The target is a collagenase-like protease from a Bacteroidales bacterium, possibly a single domain of it.

Target sequence: MFNRGFWDGYYLGRRLGEWSQRHSSSATKRKEFIGIATNYFSNLEVGEFVVQTGEINIGDEIIIMGPTTGVLETCITEIHNNHGKAEKAVKGEVFAVRVPDKIRRNDKLYKLVLNT

Starting nanobody, numbered sequentially along the chain: DVQLVESGGGLVQAGGSLRLSCAASGFTFSNYNMYWGRQAPGKGREWVSGINRDGSSTAYASSVKGRFTISRDNAKNTLYLQMNNLKPEDTALYYCVKAESELLLLIQEGNENDYWGQGTQVTVSS

Co-folded model of the target and the binder:
Amino acid sequence: MFNRGFWDGYYLGRRLGEWSQRHSSSATKRKEFIGIATNYFSNLEVGEFVVQTGEINIGDEIIIMGPTTGVLETCITEIHNNHGKAEKAVKGEVFAVRVPDKIRRNDKLYKLVLNT
Amino acid sequence: DVQLVESGGGLVQAGGSLRLSCAASGFTFSNYNMYWGRQAPGKGREWVSGINRDGSSTAYASSVKGRFTISRDNAKNTLYLQMNNLKPEDTALYYCVKAESELLLLIQEGNENDYWGQGTQVTVSS
């Protein structure tokens, strides 16, 4: 929210200085591997992904992780595929969603799901 | 080694036609979306027209729709642009481009990892 270099912390869609603690305090959730990033369009703030397992739905909380990217968490608000807007993406499908920061090809995509 | 070699450009009077070709090698042509871009003197690159990997869907910039037709022949590894009713504002260096994105709607934005050919000059005189 403020100048990132001087103060760390925010957001749903932003980074908070307590992010890792808040994430840890969600101990009732687990990461489910979904697939990988295939592209990023910085002028649109859009990431392109392929689903390798499971599915992704509007409203899912996601984590994108990679060696250069680090850890980026955001929420799925809209999904696009070759047919237009979609409610979900399933195994084998390529889709695009808003991602507020740069990601890299082969970054891992997870969704946060509730533990039973 | 990816290669894209454009040909078919030239000097033509307004109202005329040209057919551009792009010979592709060094990759499995039929696995990739392709597009044509152009760059007019003193301007940035402009997306012109795109086509998906099997040729079943096409898209056009509004400035060329109805006048240009993109096509591909996957058996010949060749991309085409039929340009009809050419106007002086169509004067540009035309590039064949191998798209990084698998989503046709996103290739209009271009990507830094897209592979661009060397281009073929089209000059339209009034």

All structures and effects described here come from computation, and none was measured in an experiment.

Trial 1. Would Ser101Thr and Leu104Arg, both in the binder's CDR3 loop, make it better?

Prediction: Probably not; it looks worse. The mutations add a branch at 101 and a positive charge at 104. Neither the starting design nor the variant has a reliable pose on the target, so contacts cannot explain the drop.

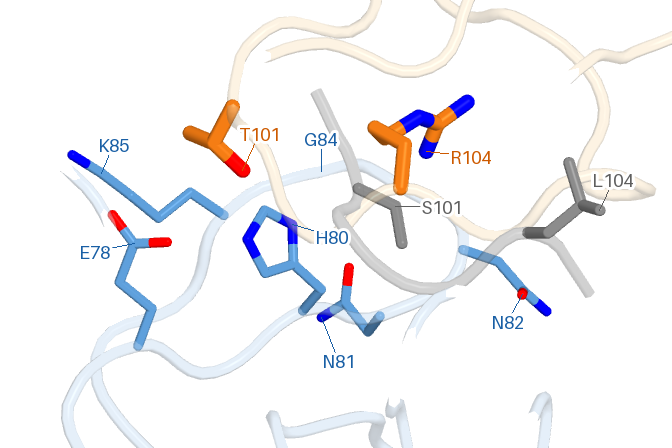
Ser101Thr and Leu104Arg near target His80, Asn81 and Asn82, with the old binder laid onto the new pose, old side chains gray, new ones orange and target residues blue. Here and below, any dashes link polar atoms that lie close in one sampled model; some don't hold up in repeat predictions, and the text doesn't count them.

Trial 2. Are Glu102Leu and Asn111Asp tolerated without loss of affinity?

Prediction: Yes, with expected affinity about unchanged. CDR3 loses one negative charge and gains another, and its placement remains uncertain. The starting design stays the best design so far.

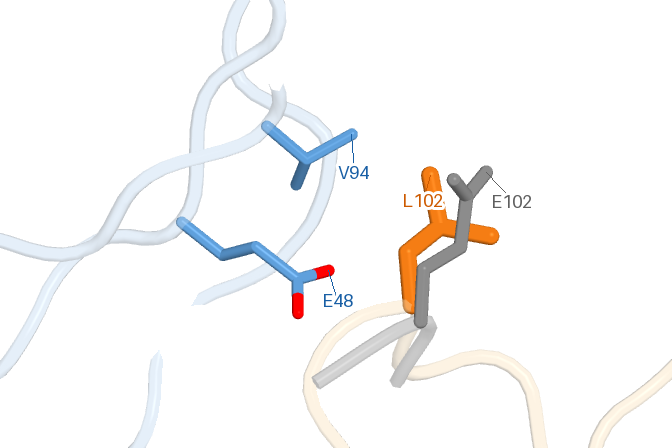
Glu102Leu with target Glu48 and Val94.

Trial 3. Would one anticipate a variant with Ser101Ala, Leu103Phe, Gly110Tyr and Glu112Gln to bind less well than the best design so far?

Prediction: Yes, weaker binding is anticipated. CDR3 gains two aromatic rings and loses a hydroxyl and a charge, but this more hydrophobic loop still finds no convincing position.

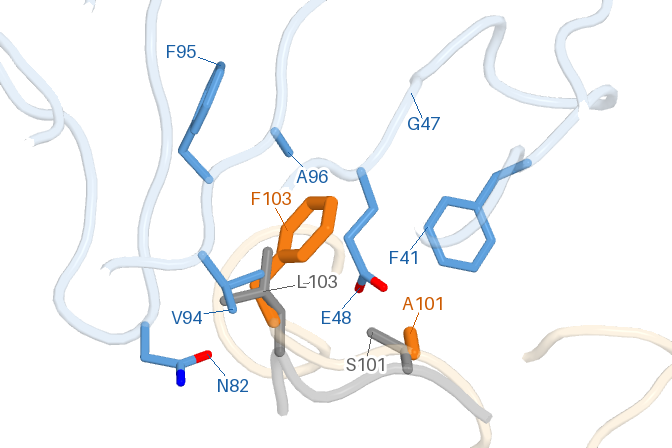
Leu103Phe and Ser101Ala with target Phe41, Glu48, Val94 and Phe95.

Trial 4. Would Glu102Arg, Leu103Phe, Leu106Asp and Glu112Asp improve the binder?

Prediction: Probably not; it looks worse. The set reverses one charge and puts another into CDR3's run of leucines. With no dependable pose, the loss cannot be traced to any one mutation.

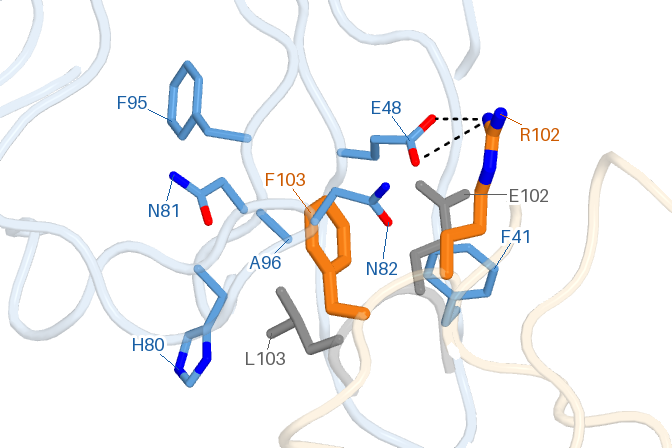
Leu103Phe and Glu102Arg near target Phe41, Glu48 and Asn82, with the old binder laid onto the new pose.

Trial 5. Can the binder take Ser101Thr and Leu103Asp without losing affinity?

Prediction: No, it is expected to lose affinity. The pose is again unresolved. Every trial that has replaced Leu103 has fared worse, though each has changed other residues too.

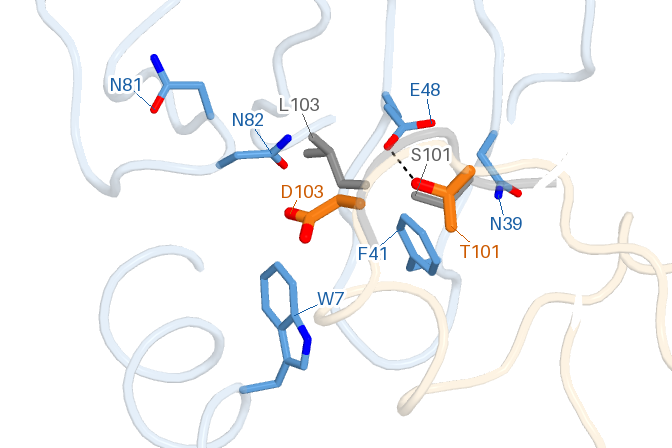
Leu103Asp and Ser101Thr near target Phe41, Glu48 and Asn81, with the old binder laid onto the new pose.

Trial 6. Should the Glu100Asn, Asn111Gln variant bind less well than the best design so far?

Prediction: Yes, weaker binding is anticipated. One CDR3 acid becomes neutral and one amide grows longer, with no trustworthy contacts to show why that hurts.

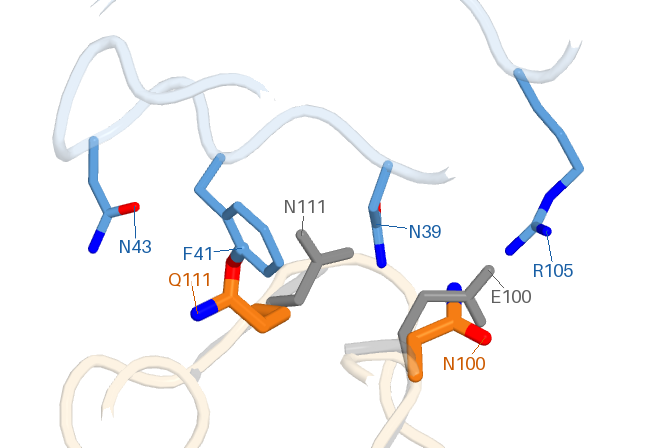
Asn111Gln and Glu100Asn near target Asn39, Phe41 and Arg105, with the old binder laid onto the new pose.

Trial 7. Would Glu100Lys and Leu105Val make the binder better?

Prediction: Probably not; it looks worse. Both trials that remove the negative charge at binder position 100 have now lost ground, a tentative clue given the paired mutations and uncertain poses. The starting design is still the best design so far.

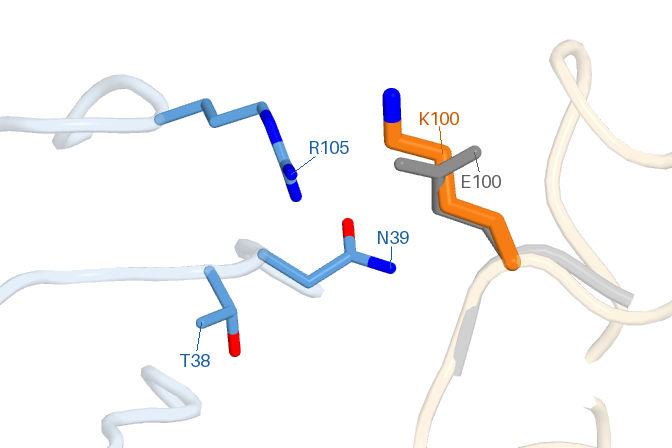
Glu100Lys with target Thr38, Asn39 and Arg105.

Trial 8. Are Glu112Asp and Asn113Tyr tolerated without loss of affinity?

Prediction: Yes, and predicted affinity even improves. A credible pose now emerges. Binder Asp112 forms a salt bridge with target Lys102, while Tyr113 rests against target Asn39 and Arg105 and hydrogen-bonds to the Arg105 backbone.

A short acid and a broad ring plausibly anchor CDR3 at this basic target loop. Asp112 also appeared in the unsuccessful trial 4, so it does not guarantee a gain. Both mutations are carried forward.

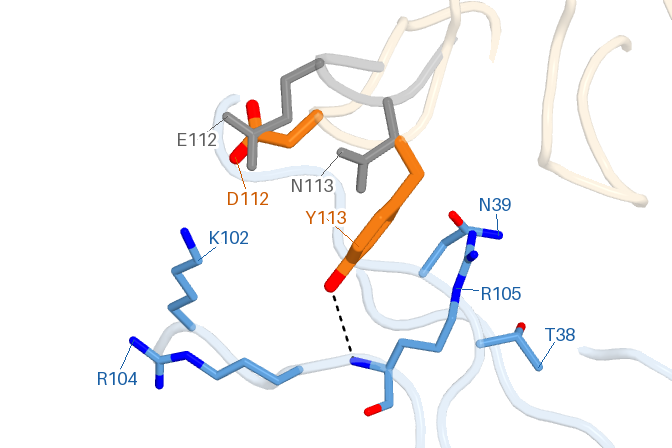
Asn113Tyr and Glu112Asp with target Asn39, Lys102 and Arg105.

Trial 9. Would one anticipate Glu102Lys with Leu104Phe to weaken binding?

Prediction: No; one would anticipate better binding. Binder Lys102 does what the glutamate did, touching target Val94 and hydrogen-bonding through its backbone to target Glu48 and Asn82. Phe104 adds a backbone hydrogen bond to Asn82, where the leucine had no stable contact. Elsewhere, binder Leu106 meets target Phe41 as Ser101 and Ile107 leave it, and Glu109 loses its bond to the target Asn43 backbone.

Removing an acid near Glu48 may ease repulsion, but it cannot be the whole explanation, since the variants with leucine or arginine at 102 did not improve. Both mutations are kept.

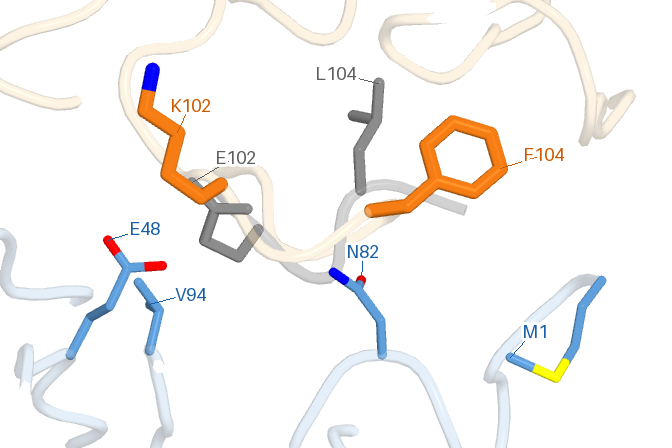
Glu102Lys and Leu104Phe near target Glu48, Asn82 and Val94, with the old binder laid onto the new pose.

Trial 10. Would Leu105Trp and Asn111Asp make the binder better?

Prediction: Probably, yes. Binder Leu105 touched only target Phe2. Tryptophan also reaches target His80 and Ala96 and hydrogen-bonds to the Asn81 backbone, as suits a large ring with an NH donor. Asp111 keeps the asparagine's hydrogen bond to target Asn39 and its contact with Phe41, and now packs against Asn39 too.

The contacts change most at 105, but neither mutation is tested alone. Both join the best design so far.

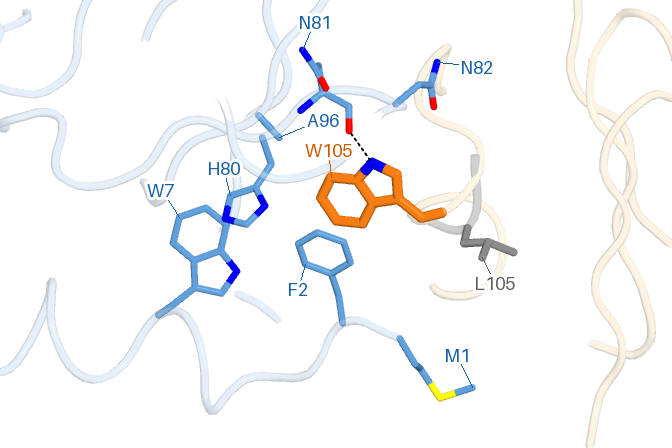
Leu105Trp with target Phe2, His80, Asn81 and Ala96.

Trial 11. Are Glu100Ala and Leu106Ser tolerated without loss of affinity?

Prediction: No, the modelled loss is large, and the pose becomes unreliable. Binder Glu100 lay against target Arg105 and formed a salt bridge with it, while Leu106 packed against target Phe41. Alanine cannot pair with a charge, and serine offers little hydrophobic surface, so either loss could be responsible.

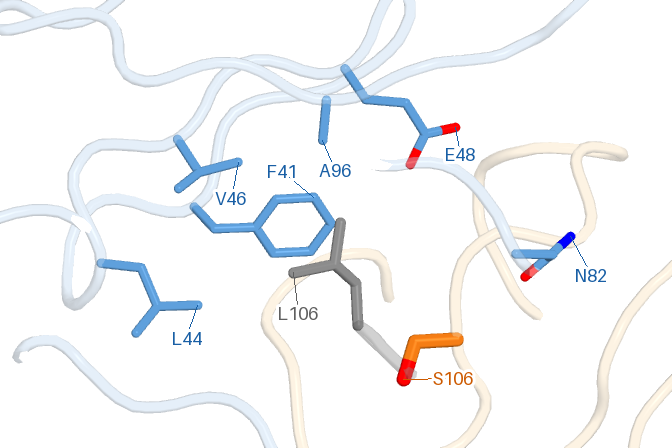
Leu106Ser near target Phe41, Leu44 and Val46, with the variant laid onto the earlier design's pose.

Trial 12. Would one anticipate a variant with Phe104Leu, Trp105Ala, Asp111Asn and Tyr113Asn to bind less well than the best design so far?

Prediction: Yes, much weaker binding is anticipated. Binder Ala105 holds none of the tryptophan's contacts. Asn113 only grazes target Arg105, losing the tyrosine's hydrogen bond, and Glu109 comes off target Phe41. By contrast, Leu104 keeps the backbone bond to target Asn82, and Asn111 still bonds to target Asn39. This points to the missing rings at 105 and 113 as the likeliest causes.

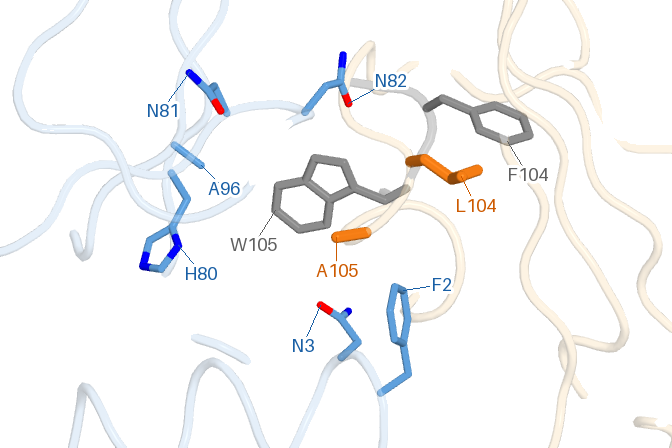
Trp105Ala and Phe104Leu with target Phe2, His80, Asn81 and Asn82.

Trial 13. Would Tyr35Asp in CDR1, together with Ala99Ser, Gly110Phe and Asp114Ser in CDR3, make the binder better?

Prediction: Probably, yes. Binder positions 35, 99 and 114 have no lasting target contact before or after, and 110 only brushes target Phe41 as either residue. Elsewhere, binder Ser101 regains Phe41 as Glu109 leaves it, and Trp105 now packs against target Asn81 and Asn82.

The mutated residues' own contacts do not explain the gain, which may come from a change in how CDR3 sits. All four are carried forward.

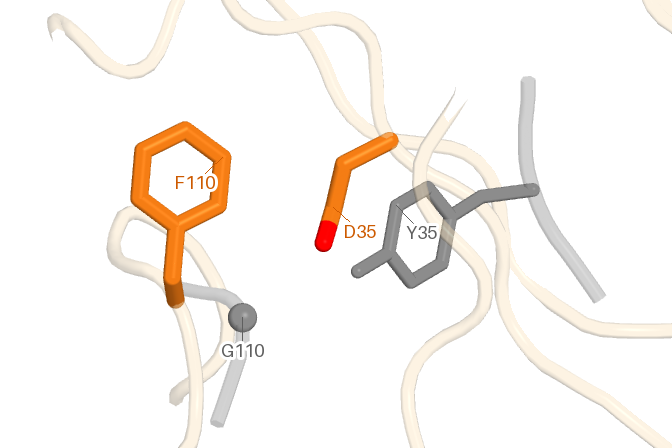
Gly110Phe and Tyr35Asp, with no target residue near enough to be drawn.

Trial 14. Can the binder take Phe104Gly, Phe110Asp, Asp111Thr and Asp112Thr without losing affinity?

Prediction: No, expected affinity falls sharply, and no reliable pose remains. Binder Asp112 had the most to lose: a salt bridge to target Lys102, a backbone pairing with Tyr40, hydrogen bonds to the side chain and backbone of Ser42, and packing against both Tyr40 and Ser42. Asp111 held target Asn39 and Phe41.

Threonine is branched and uncharged, so it probably substitutes poorly for these acids. Glycine at 104 may also loosen the backbone that bonded to target Asn82.

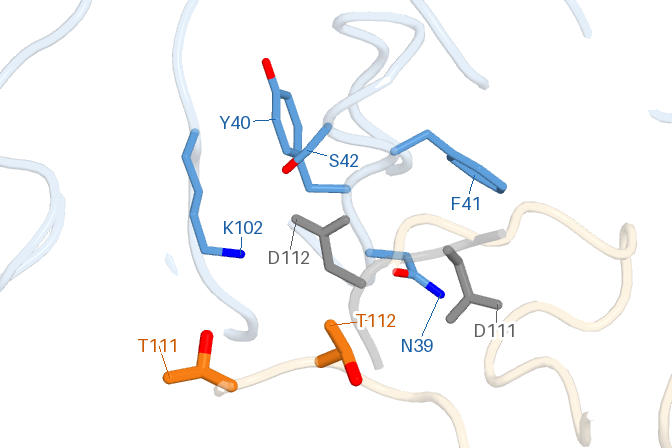
Asp112Thr and Asp111Thr near target Asn39, Tyr40, Ser42 and Lys102, with the variant laid onto the earlier design's pose.

Trial 15. Should the Leu103Val, Asp111Thr variant bind less well than the best design so far?

Prediction: Yes, far weaker binding is anticipated. Binder Leu103 nestled among target Glu48, Asn81, Asn82, Val94, Phe95 and Ala96. Valine keeps most of these neighbors, trading Asn82 for His80, but Thr111 loses hold of target Asn39 and Phe41.

The pose shifts, breaking binder Glu100's salt bridge and the backbone bonds from binder Lys102 and Phe104 to target Asn82. New hydrogen bonds from binder Asn52 and Arg53 to Asn82, and from Ser57 to target His83, apparently do not compensate. Either mutation could be driving the shift.

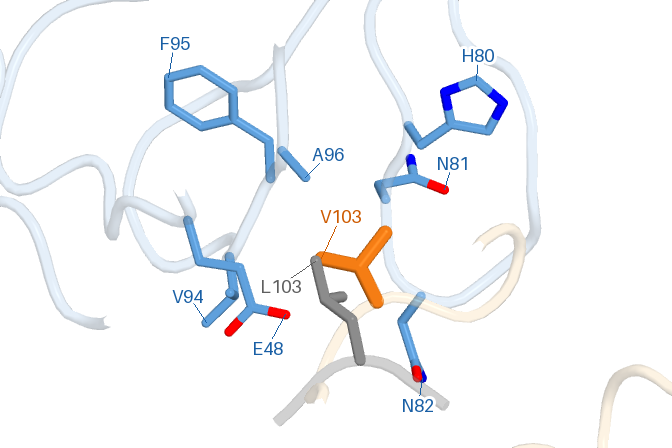
Leu103Val with target Glu48, His80, Val94, Phe95 and Ala96.

Trial 16. Would Trp105Gln and Asp111Tyr improve the binder?

Prediction: Probably not; it looks far worse, and its placement becomes uncertain. Glutamine can donate a hydrogen bond but lacks the flat surface that tryptophan laid against target His80, Asn81 and Asn82. Tyrosine may be too bulky for the spot beside target Asn39 and Phe41, where both aspartate and asparagine fitted.

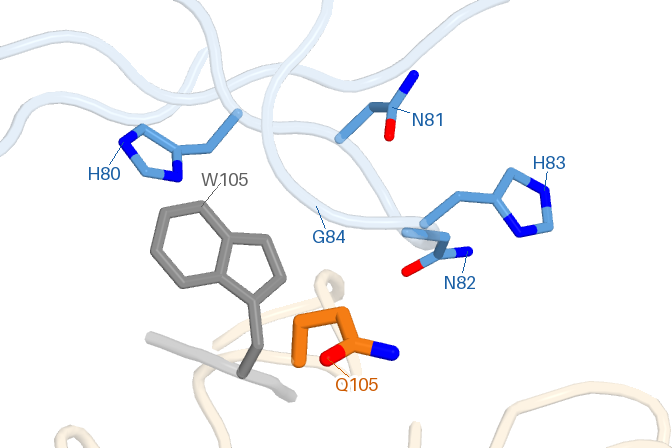
Trp105Gln with target His80, Asn81, Asn82 and His83.

Trial 17. Are Glu100Asp and Ser101Gly tolerated without loss of affinity?

Prediction: No, some affinity is expected to be lost. Binder Asp100 keeps the salt bridge to target Arg105 and adds a backbone bond to Asn39, but no longer packs against the arginine. Gly101 gives up serine's hydrogen bond to target Glu48 and its contact with Phe41, only skimming Asn39 and Glu48.

Binder Lys102 and Leu103 gain contacts with Glu48, while the bonds from Lys102 to target Asn82 and from Trp105 to target Asn81 disappear. Retaining the charge may explain why the loss is smaller than in trial 11, although the accompanying mutations differ.

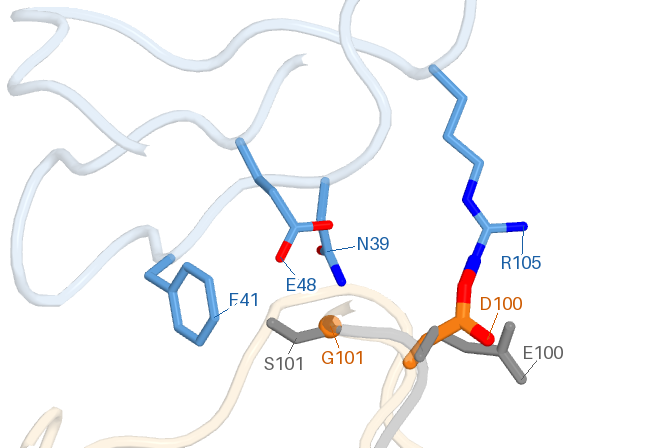
Glu100Asp and Ser101Gly with target Asn39, Phe41, Glu48 and Arg105.

The best design overall comes from trial 13 and includes the mutations of trials 8, 9 and 10. It has a well-defined modelled interface and is predicted to bind far better than the starting design.

Final sequence: DVQLVESGGGLVQAGGSLRLSCAASGFTFSNYNMDWGRQAPGKGREWVSGINRDGSSTAYASSVKGRFTISRDNAKNTLYLQMNNLKPEDTALYYCVKSESKLFWLIQEFDDYSYWGQGTQVTVSS

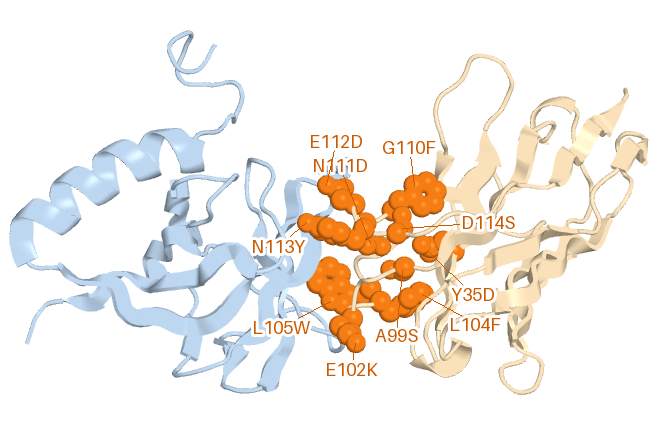
The whole final complex, with the target pale blue, the binder pale orange and the side chains that differ from the start as orange spheres.

The predictions favor a CDR3 that combines acidic anchors with close packing, though mutations made in groups leave each residue's share an inference. At the target's basic loop, they favor binder Glu100 and Tyr113 against Arg105, and Asp112 reaching Lys102 while bonding to Tyr40 and Ser42. Position 111 suits a short polar side chain, aspartate or perhaps asparagine, beside target Asn39 and Phe41.

Toward the target's His80 to Asn82 loop, they favor leucine at 103, which also covers Val94 to Ala96, and a large ring with a hydrogen-bond donor at 105. Binder Lys102 and Phe104 hold target Asn82 through their backbones, so their side-chain needs are less clear. Ser101 supplies a small polar partner for target Glu48, Ile107 packs against Phe41, and Glu109 meets Asn43 and Leu44.

The predictions disfavor removing the acid at 100 or 112, shrinking the rings at 105 or 113, replacing Leu103, making Leu106 polar, putting glycine at 101 or 104, and placing a branched or bulky residue at 111.